Side-chain changes in a minibinder designed against DDI1 homolog 2

A loop phenylalanine lay at the centre of the site on Protein DDI1 homolog 2, between a helix bearing exposed leucines and a strand offering backbone hydrogen bonds. All structures and outcomes here were computed rather than measured, each mutant being judged by how a structure prediction model scored its interface.

Target sequence: MGHHHHHHHHHHSSGHIEGRHMLLTVYCVRRDLSEVTFSLQVDADFELHNFRALCELESGIPAAESQIVYAERPLTDNHRSLASYGLKDGDVVILRQ

Starting binder sequence: MSPERREFLEDLANAATLQLAQGLPIPKLSNYPFTDEEKAFMVEVAERHRPEYAADLREELAQ

The two are predicted to dock like this:
Amino acid sequence: MGHHHHHHHHHHSSGHIEGRHMLLTVYCVRRDLSEVTFSLQVDADFELHNFRALCELESGIPAAESQIVYAERPLTDNHRSLASYGLKDGDVVILRQ
Amino acid sequence: MSPERREFLEDLANAATLQLAQGLPIPKLSNYPFTDEEKAFMVEVAERHRPEYAADLREELAQ
């Protein structure tokens, strides 16, 4: 059992815009082939370049040198949102150097 | 600072303030050796894009 969605609509008076949060597991492989796993909880509307910046803080892998792979596809357009790539709560991405 | 470093700091400031606005956690920024110039730049970016959270970002960087 888990809480998949919380109805905290008090942030918006219009009632038709909601933030969507996703918990992503990041499987990280560094240049020296060491591996680490961490989690990031982010807004679904995050653009890829912002996500890379958070990944750099967690992993030490420079955003300019990182490749993010989801569902066997490299994500390459930094201005697309994570949701536009189809990422969802609970998904796993690979962060490679 | 280099253009690559500036881009990273801008992306980080935007990411951190978006997390703060959503009540989401951010990595502990005090673990990273930002210079005073870099901290000021990130706060300036926050003031342009999410001014309501610029002071919170300043506090996170000051730890």
């Amino acid at each position: 059992m888990g809480h998949h969605h919380h109805h905290h609509h008090h942030h918006h008076s219009s009632g038709h815009i909601e933030g969507r949060h996703m918990l992503l597991t990041v499987y990280c492989v560094r240049r020296d082939l060491s591996e680490v796993t961490f989690s990031l909880q982010v807004d679904a509307d995050f653009e890829l370049h912002n996500f890379r910046a958070l990944c750099e803080l967690e992993s030490g892998i420079p955003a300019a040198e990182s490749q993010i792979v989801y569902a066997e596809r490299p994500l390459t357009d930094n201005h697309r949102s994570l949701a536009s790539y189809g990422l969802k709560d609970g998904d796993v991405v690979i962060l490679r150097q | 600072m280099s253009p690559e470093r500036r881009e990273f700091l801008e992306d980080l400031a935007n990411a951190a303030t978006l997390q703060l606005a959503q009540g989401l956690p951010i990595p502990k920024l005090s673990n990273y050796p930002f210079t005073d110039e870099e901290k000021a730049f990130m706060v300036e970016v926050a003031e342009r894009h999410r001014p309501e959270y610029a002071a919170d970002l300043r506090e996170e960087l000051a730890q």

The 63-residue binder laid its first helix across the site, with Ala15, Leu18 and Gln19 against target Phe46. In the following loop, Leu24 met the target's strand, while Pro27, Leu29 and Tyr32 gathered around target Leu57. Each binder mutant was compared with the parent sequence, meaning the best design up to that point.

The first mutant, with lysine in place of Gln22 and valine in place of Tyr32, was about level with the parent sequence by the score and was not kept. Lysine exchanged hydrogen bonds to target His21 and Asp43 for a salt bridge to that aspartate, and valine still touched target Leu57.

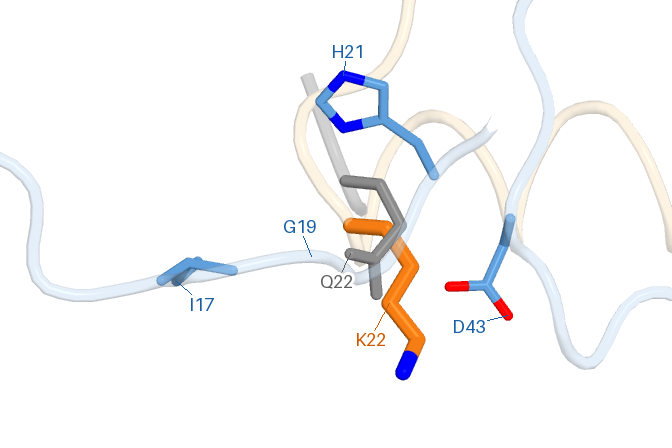
Lysine (orange) in place of Gln22 (gray), with target residues including His21 and Asp43 in blue. Only one of the repeated predictions is pictured each time, with dashes for its possible hydrogen bonds; the text goes by what most predictions agree on, which may be fewer bonds.

Isoleucine in place of Pro27 was far inferior by the score. Both side chains met target Leu57 and Glu58, but binder Asp11 and Ala15 lost contact with target Asn50. Removing the rigid proline may have altered how the helix sat.

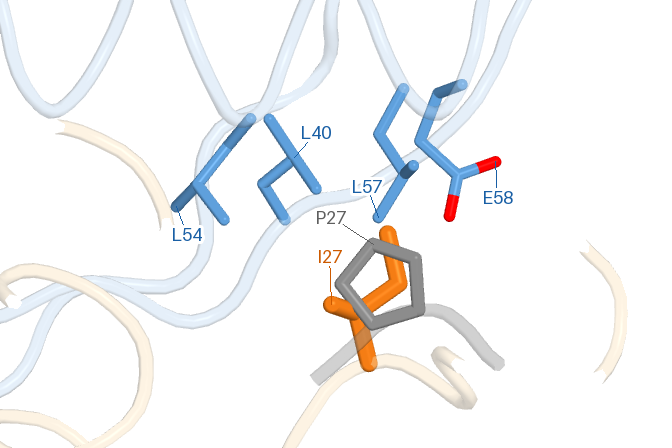
Isoleucine in place of Pro27, near target Leu54, Leu57 and Glu58.

With phenylalanine in place of Gln19, the score was greatly inferior, and the binder could not be placed reliably. Glutamine had hydrogen-bonded to the backbone of target Gln41, which a bulky, nonpolar ring cannot do.

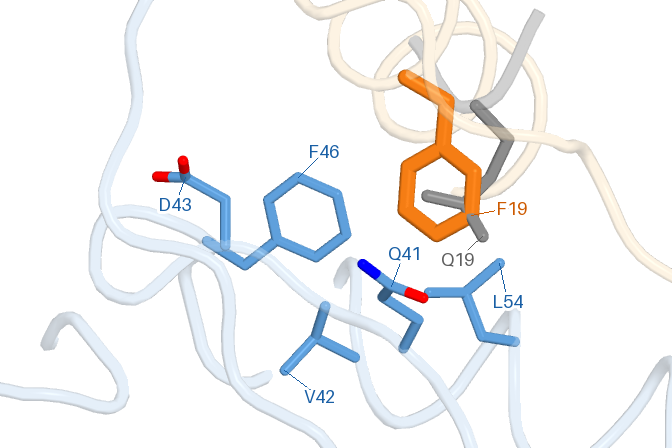
Phenylalanine in place of Gln19, near target Gln41, Val42, Phe46 and Leu54.

Combining phenylalanine in place of Gln19, arginine in place of Gln22 and lysine in place of Tyr32 gave a far inferior score. Again no dependable complex emerged, so the added positive charges did not rescue the phenylalanine.

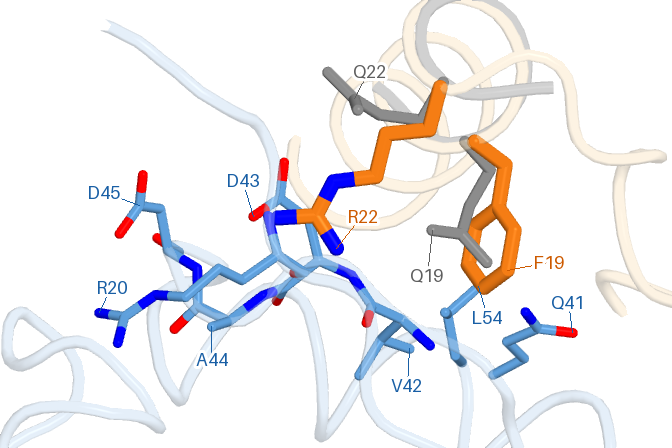
Phenylalanine and arginine in place of Gln19 and Gln22, overlaid on the earlier pose near target Gln41 and Asp43.

A mutant carrying arginine in place of Asp11 and methionine in place of Ala15 was much inferior by the score, and its position was uncertain. Aspartate had hydrogen-bonded to target His49, and alanine had nestled among target Phe46, Asn50 and Leu54. Methionine may have overfilled that space, although the charge reversal could also have mattered.

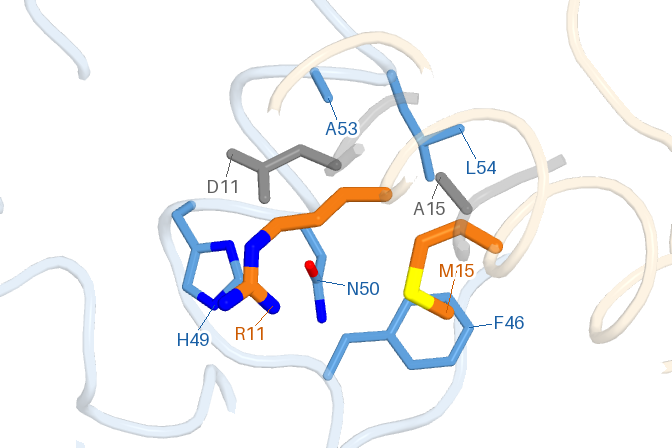
Arginine and methionine in place of Asp11 and Ala15, near target Phe46, His49 and Asn50.

Histidine in place of Leu24, with leucine in place of Pro25, proved inferior by the score. Histidine kept the old contacts and added hydrogen bonds to target His21 and the Gln41 backbone, but the new leucine found no lasting partner. Binder Pro27 also left target Leu57 and Glu58, suggesting a cost further along the loop.

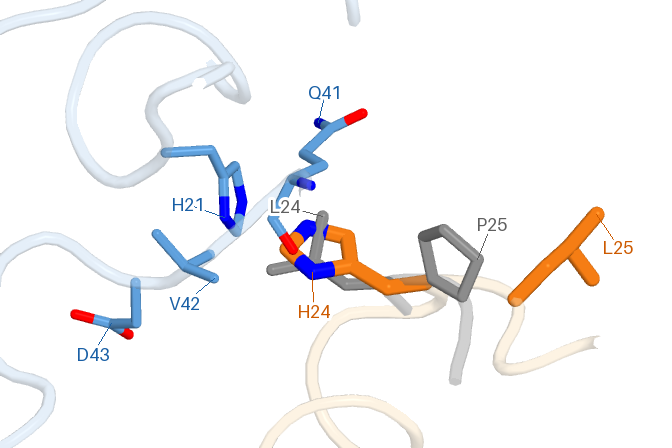
Histidine and leucine in place of Leu24 and Pro25, near target His21, Gln41 and Val42.

Tyrosine in place of Ala16, glutamine in place of Leu18 and isoleucine in place of Pro27 were together superior by the score, and all entered the parent sequence. Glutamine preserved the contact with target Phe46 and added a hydrogen bond to Asp43, plausibly suiting this border between nonpolar and charged surface. Position 27 moved from target Leu57 and Glu58 to Leu54, while position 16 had no consistent contact before or after. No single mutation could be credited, but an isoleucine that had been harmful alone was tolerated in this company.

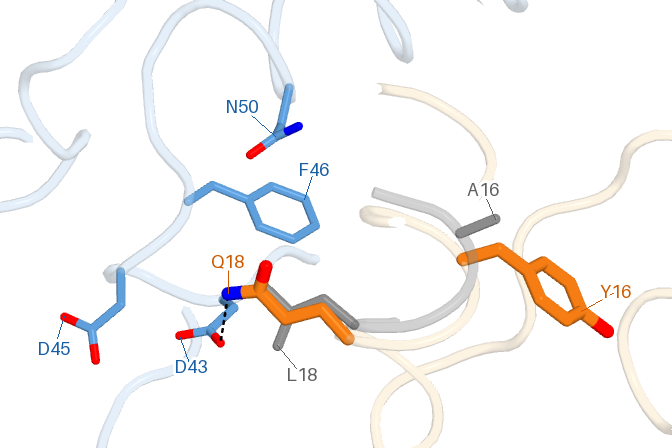
Tyrosine and glutamine in place of Ala16 and Leu18, with target Asp43 and Phe46.

Next came tryptophan in place of Phe8, arginine in place of Gln18 and serine in place of Leu24, a combination far inferior by the score. Tryptophan additionally reached target Leu57 and the Ala53 backbone, but arginine abandoned target Asp43 and Phe46 for Asp45. Serine only grazed target His21, where leucine had also covered Val42 and Asp43, and the whole binder shifted.

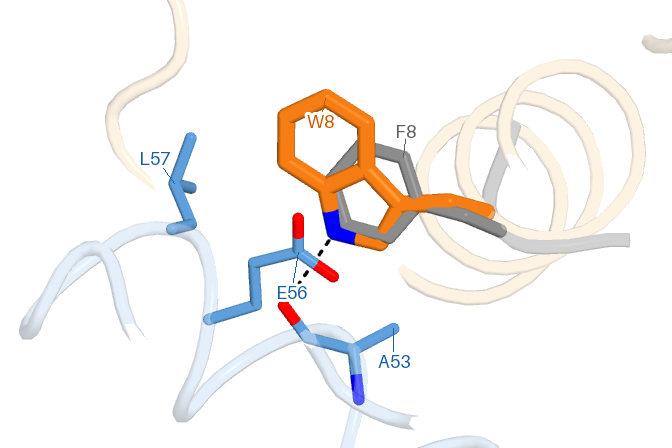
Tryptophan in place of Phe8, near target Ala53, Glu56 and Leu57.

Leucine in place of Gln18, asparagine in place of Gln19 and proline in place of Ile27 left the score greatly inferior, with no trustworthy placement. Two mutations restored starting residues, so suspicion fell on asparagine, whose shorter side chain might not reach the backbone of target Gln41 and Asp43.

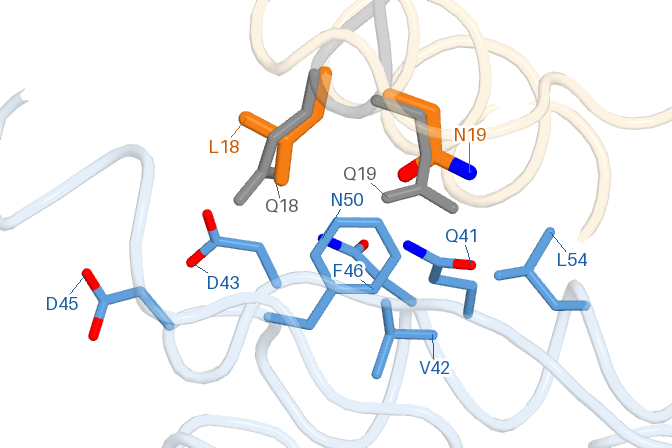
Leucine and asparagine in place of Gln18 and Gln19, near target Gln41, Asp43 and Phe46.

The pairing of serine in place of Asp11 and lysine in place of Leu24 was far inferior by the score. Serine reproduced the contacts with target His49 and Asn50, whereas lysine gave up those with target His21, Val42 and Asp43. The lost leucine packing was the likelier cause.

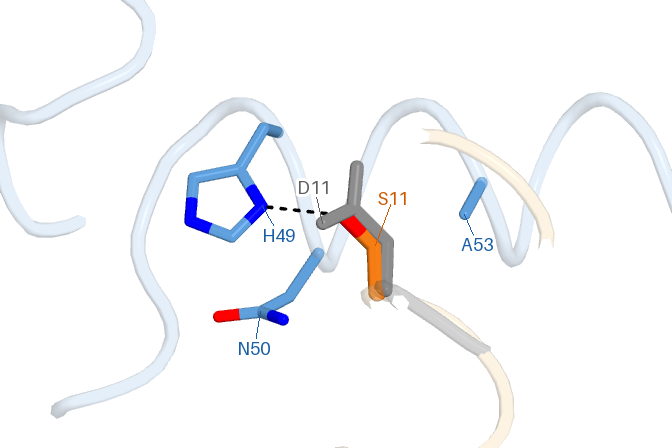
Serine in place of Asp11, near target His49 and Asn50.

Valine in place of Ile27 left the score essentially unchanged, and isoleucine stayed. The smaller side chain touched target Leu57 instead of Leu54, apparently an even exchange of hydrophobic partners.

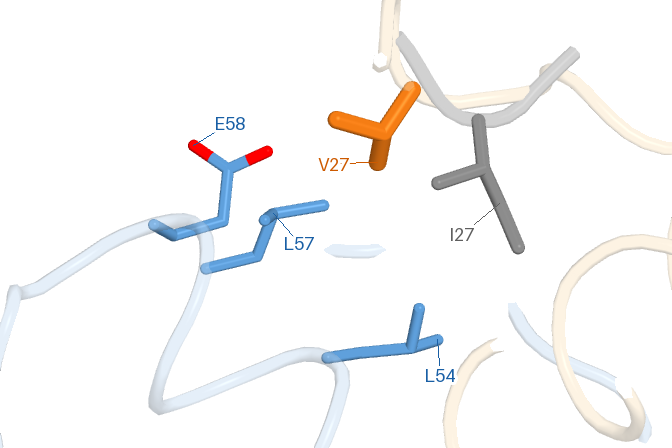
Valine in place of Ile27, near target Leu54, Leu57 and Glu58.

Arginine in place of Pro25 was far superior by the score and joined the parent sequence. Proline had merely rested against target Gln41. Arginine kept that contact, hydrogen-bonded to the side chain and backbone of target Ser39, and bonded to target Gln41 through its own backbone. The gain may have reflected both its long polar side chain and the backbone NH that proline lacks. Binder Ile27 also extended its contacts to target Leu57 and Glu58.

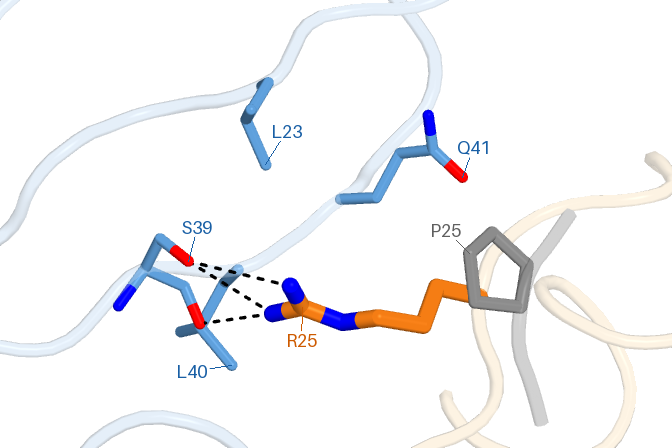
Arginine in place of Pro25, near target Ser39 and Gln41.

With tyrosine in place of Phe8 and histidine in place of Asp11, the mutant was superior by the score, and both were carried forward. Tyrosine still lay against target Ala53 and Glu56, and histidine still hydrogen-bonded to target His49, so the contacts did not explain the gain.

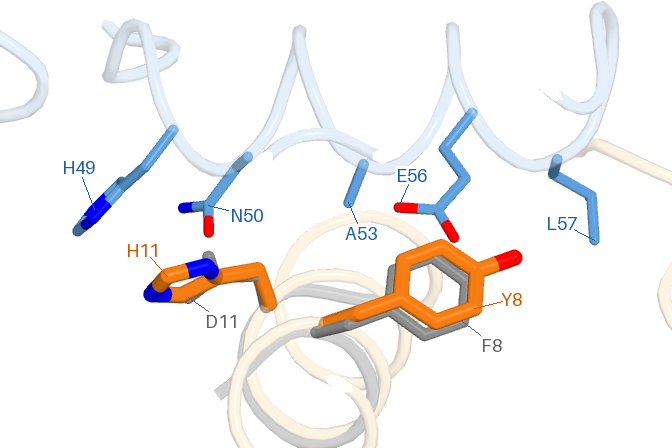
Tyrosine and histidine in place of Phe8 and Asp11, near target His49, Ala53 and Glu56.

Isoleucine in place of Leu12, alanine in place of Leu24 and isoleucine in place of Leu29 produced a much inferior score and no reliable complex. Binder Leu12 and Leu29 had both met target Leu57, while Leu24 had covered target His21, Gln41 and Val42. Either altered branching or lost bulk could have spoiled the fit.

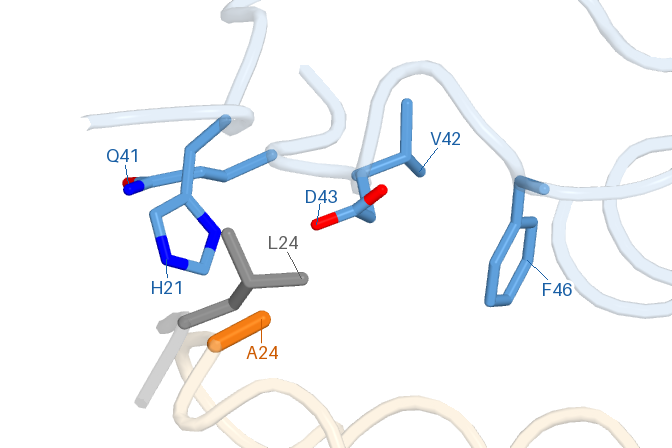
Alanine in place of Leu24, near target His21, Gln41 and Val42.

A mutant with tyrosine in place of His11, arginine in place of Gln22 and isoleucine in place of Leu24 was far inferior by the score. The replaced residues had engaged target His49 at one end of the site and target His21 at the other. With the binder's placement unresolved, the cause could not be located.

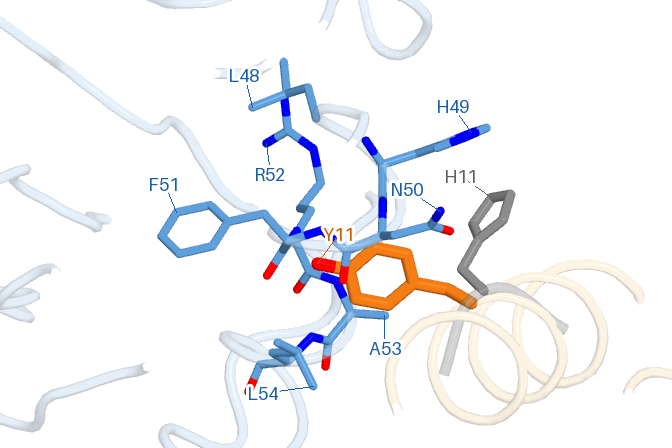
Tyrosine in place of His11, overlaid on the earlier pose near target His49 and Asn50.

Glutamine in place of Ala15 made the score greatly inferior, and no credible arrangement was found. The alanine methyl had fitted against target Phe46, Asn50 and Leu54, where a longer polar side chain probably had no room.

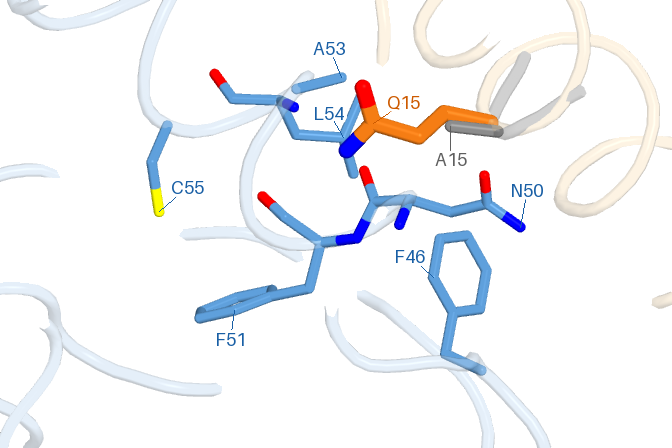
Glutamine in place of Ala15, overlaid on the earlier pose near target Phe46, Asn50 and Leu54.

Asparagine in place of Ala15, valine in place of Ile27 and arginine in place of Tyr32 were jointly far inferior by the score, leaving the complex ill-defined. Valine had been tolerated earlier, so crowding at position 15 seemed likely, though replacing the ring beside target Leu57 with a charge may have contributed.

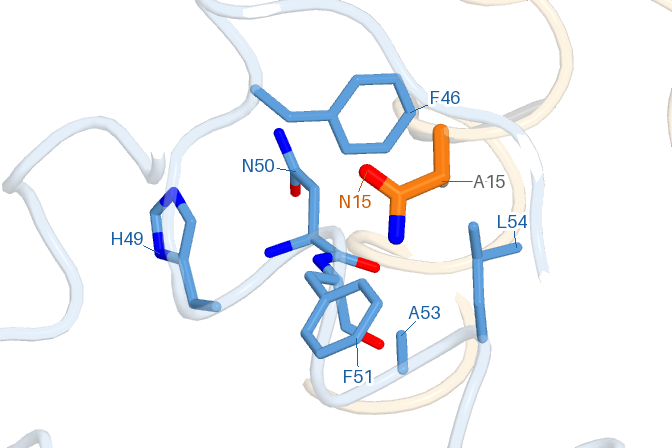
Asparagine in place of Ala15, overlaid on the earlier pose near target Phe46, Asn50 and Leu54.

The best design overall had acquired Tyr8, His11, Tyr16, Gln18, Arg25 and Ile27. It was far superior to the start by the score, and its interface was predicted with confidence.

Final binder sequence: MSPERREYLEHLANAYTQQLAQGLRIIKLSNYPFTDEEKAFMVEVAERHRPEYAADLREELAQ

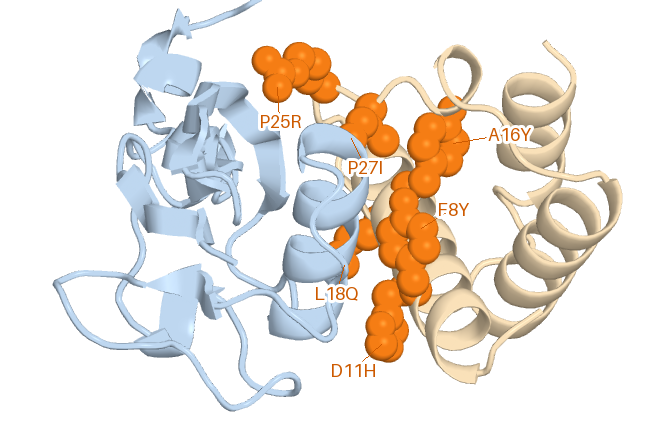
The final complex, with the target pale blue, the binder pale orange and side chains differing from the start as orange spheres.

On the binder's helix, the predictions favored a small alanine at 15 against target Phe46 and Leu54, and glutamine at 19 to reach the target's Gln41 backbone. As parts of combinations, they also favored glutamine at 18 beside target Asp43, tyrosine at 8 over target Ala53 and histidine at 11 against target His49. In the loop, they favored leucine at 24 and arginine at 25 along the target's strand, while hydrophobic side chains at binder positions 12, 27, 29 and 32 covered target Leu57.

The predictions argued against enlarging Ala15 or making position 19 aromatic or shorter. They also discouraged replacing Leu24, since every mutant lacking it was inferior, although it was never changed alone.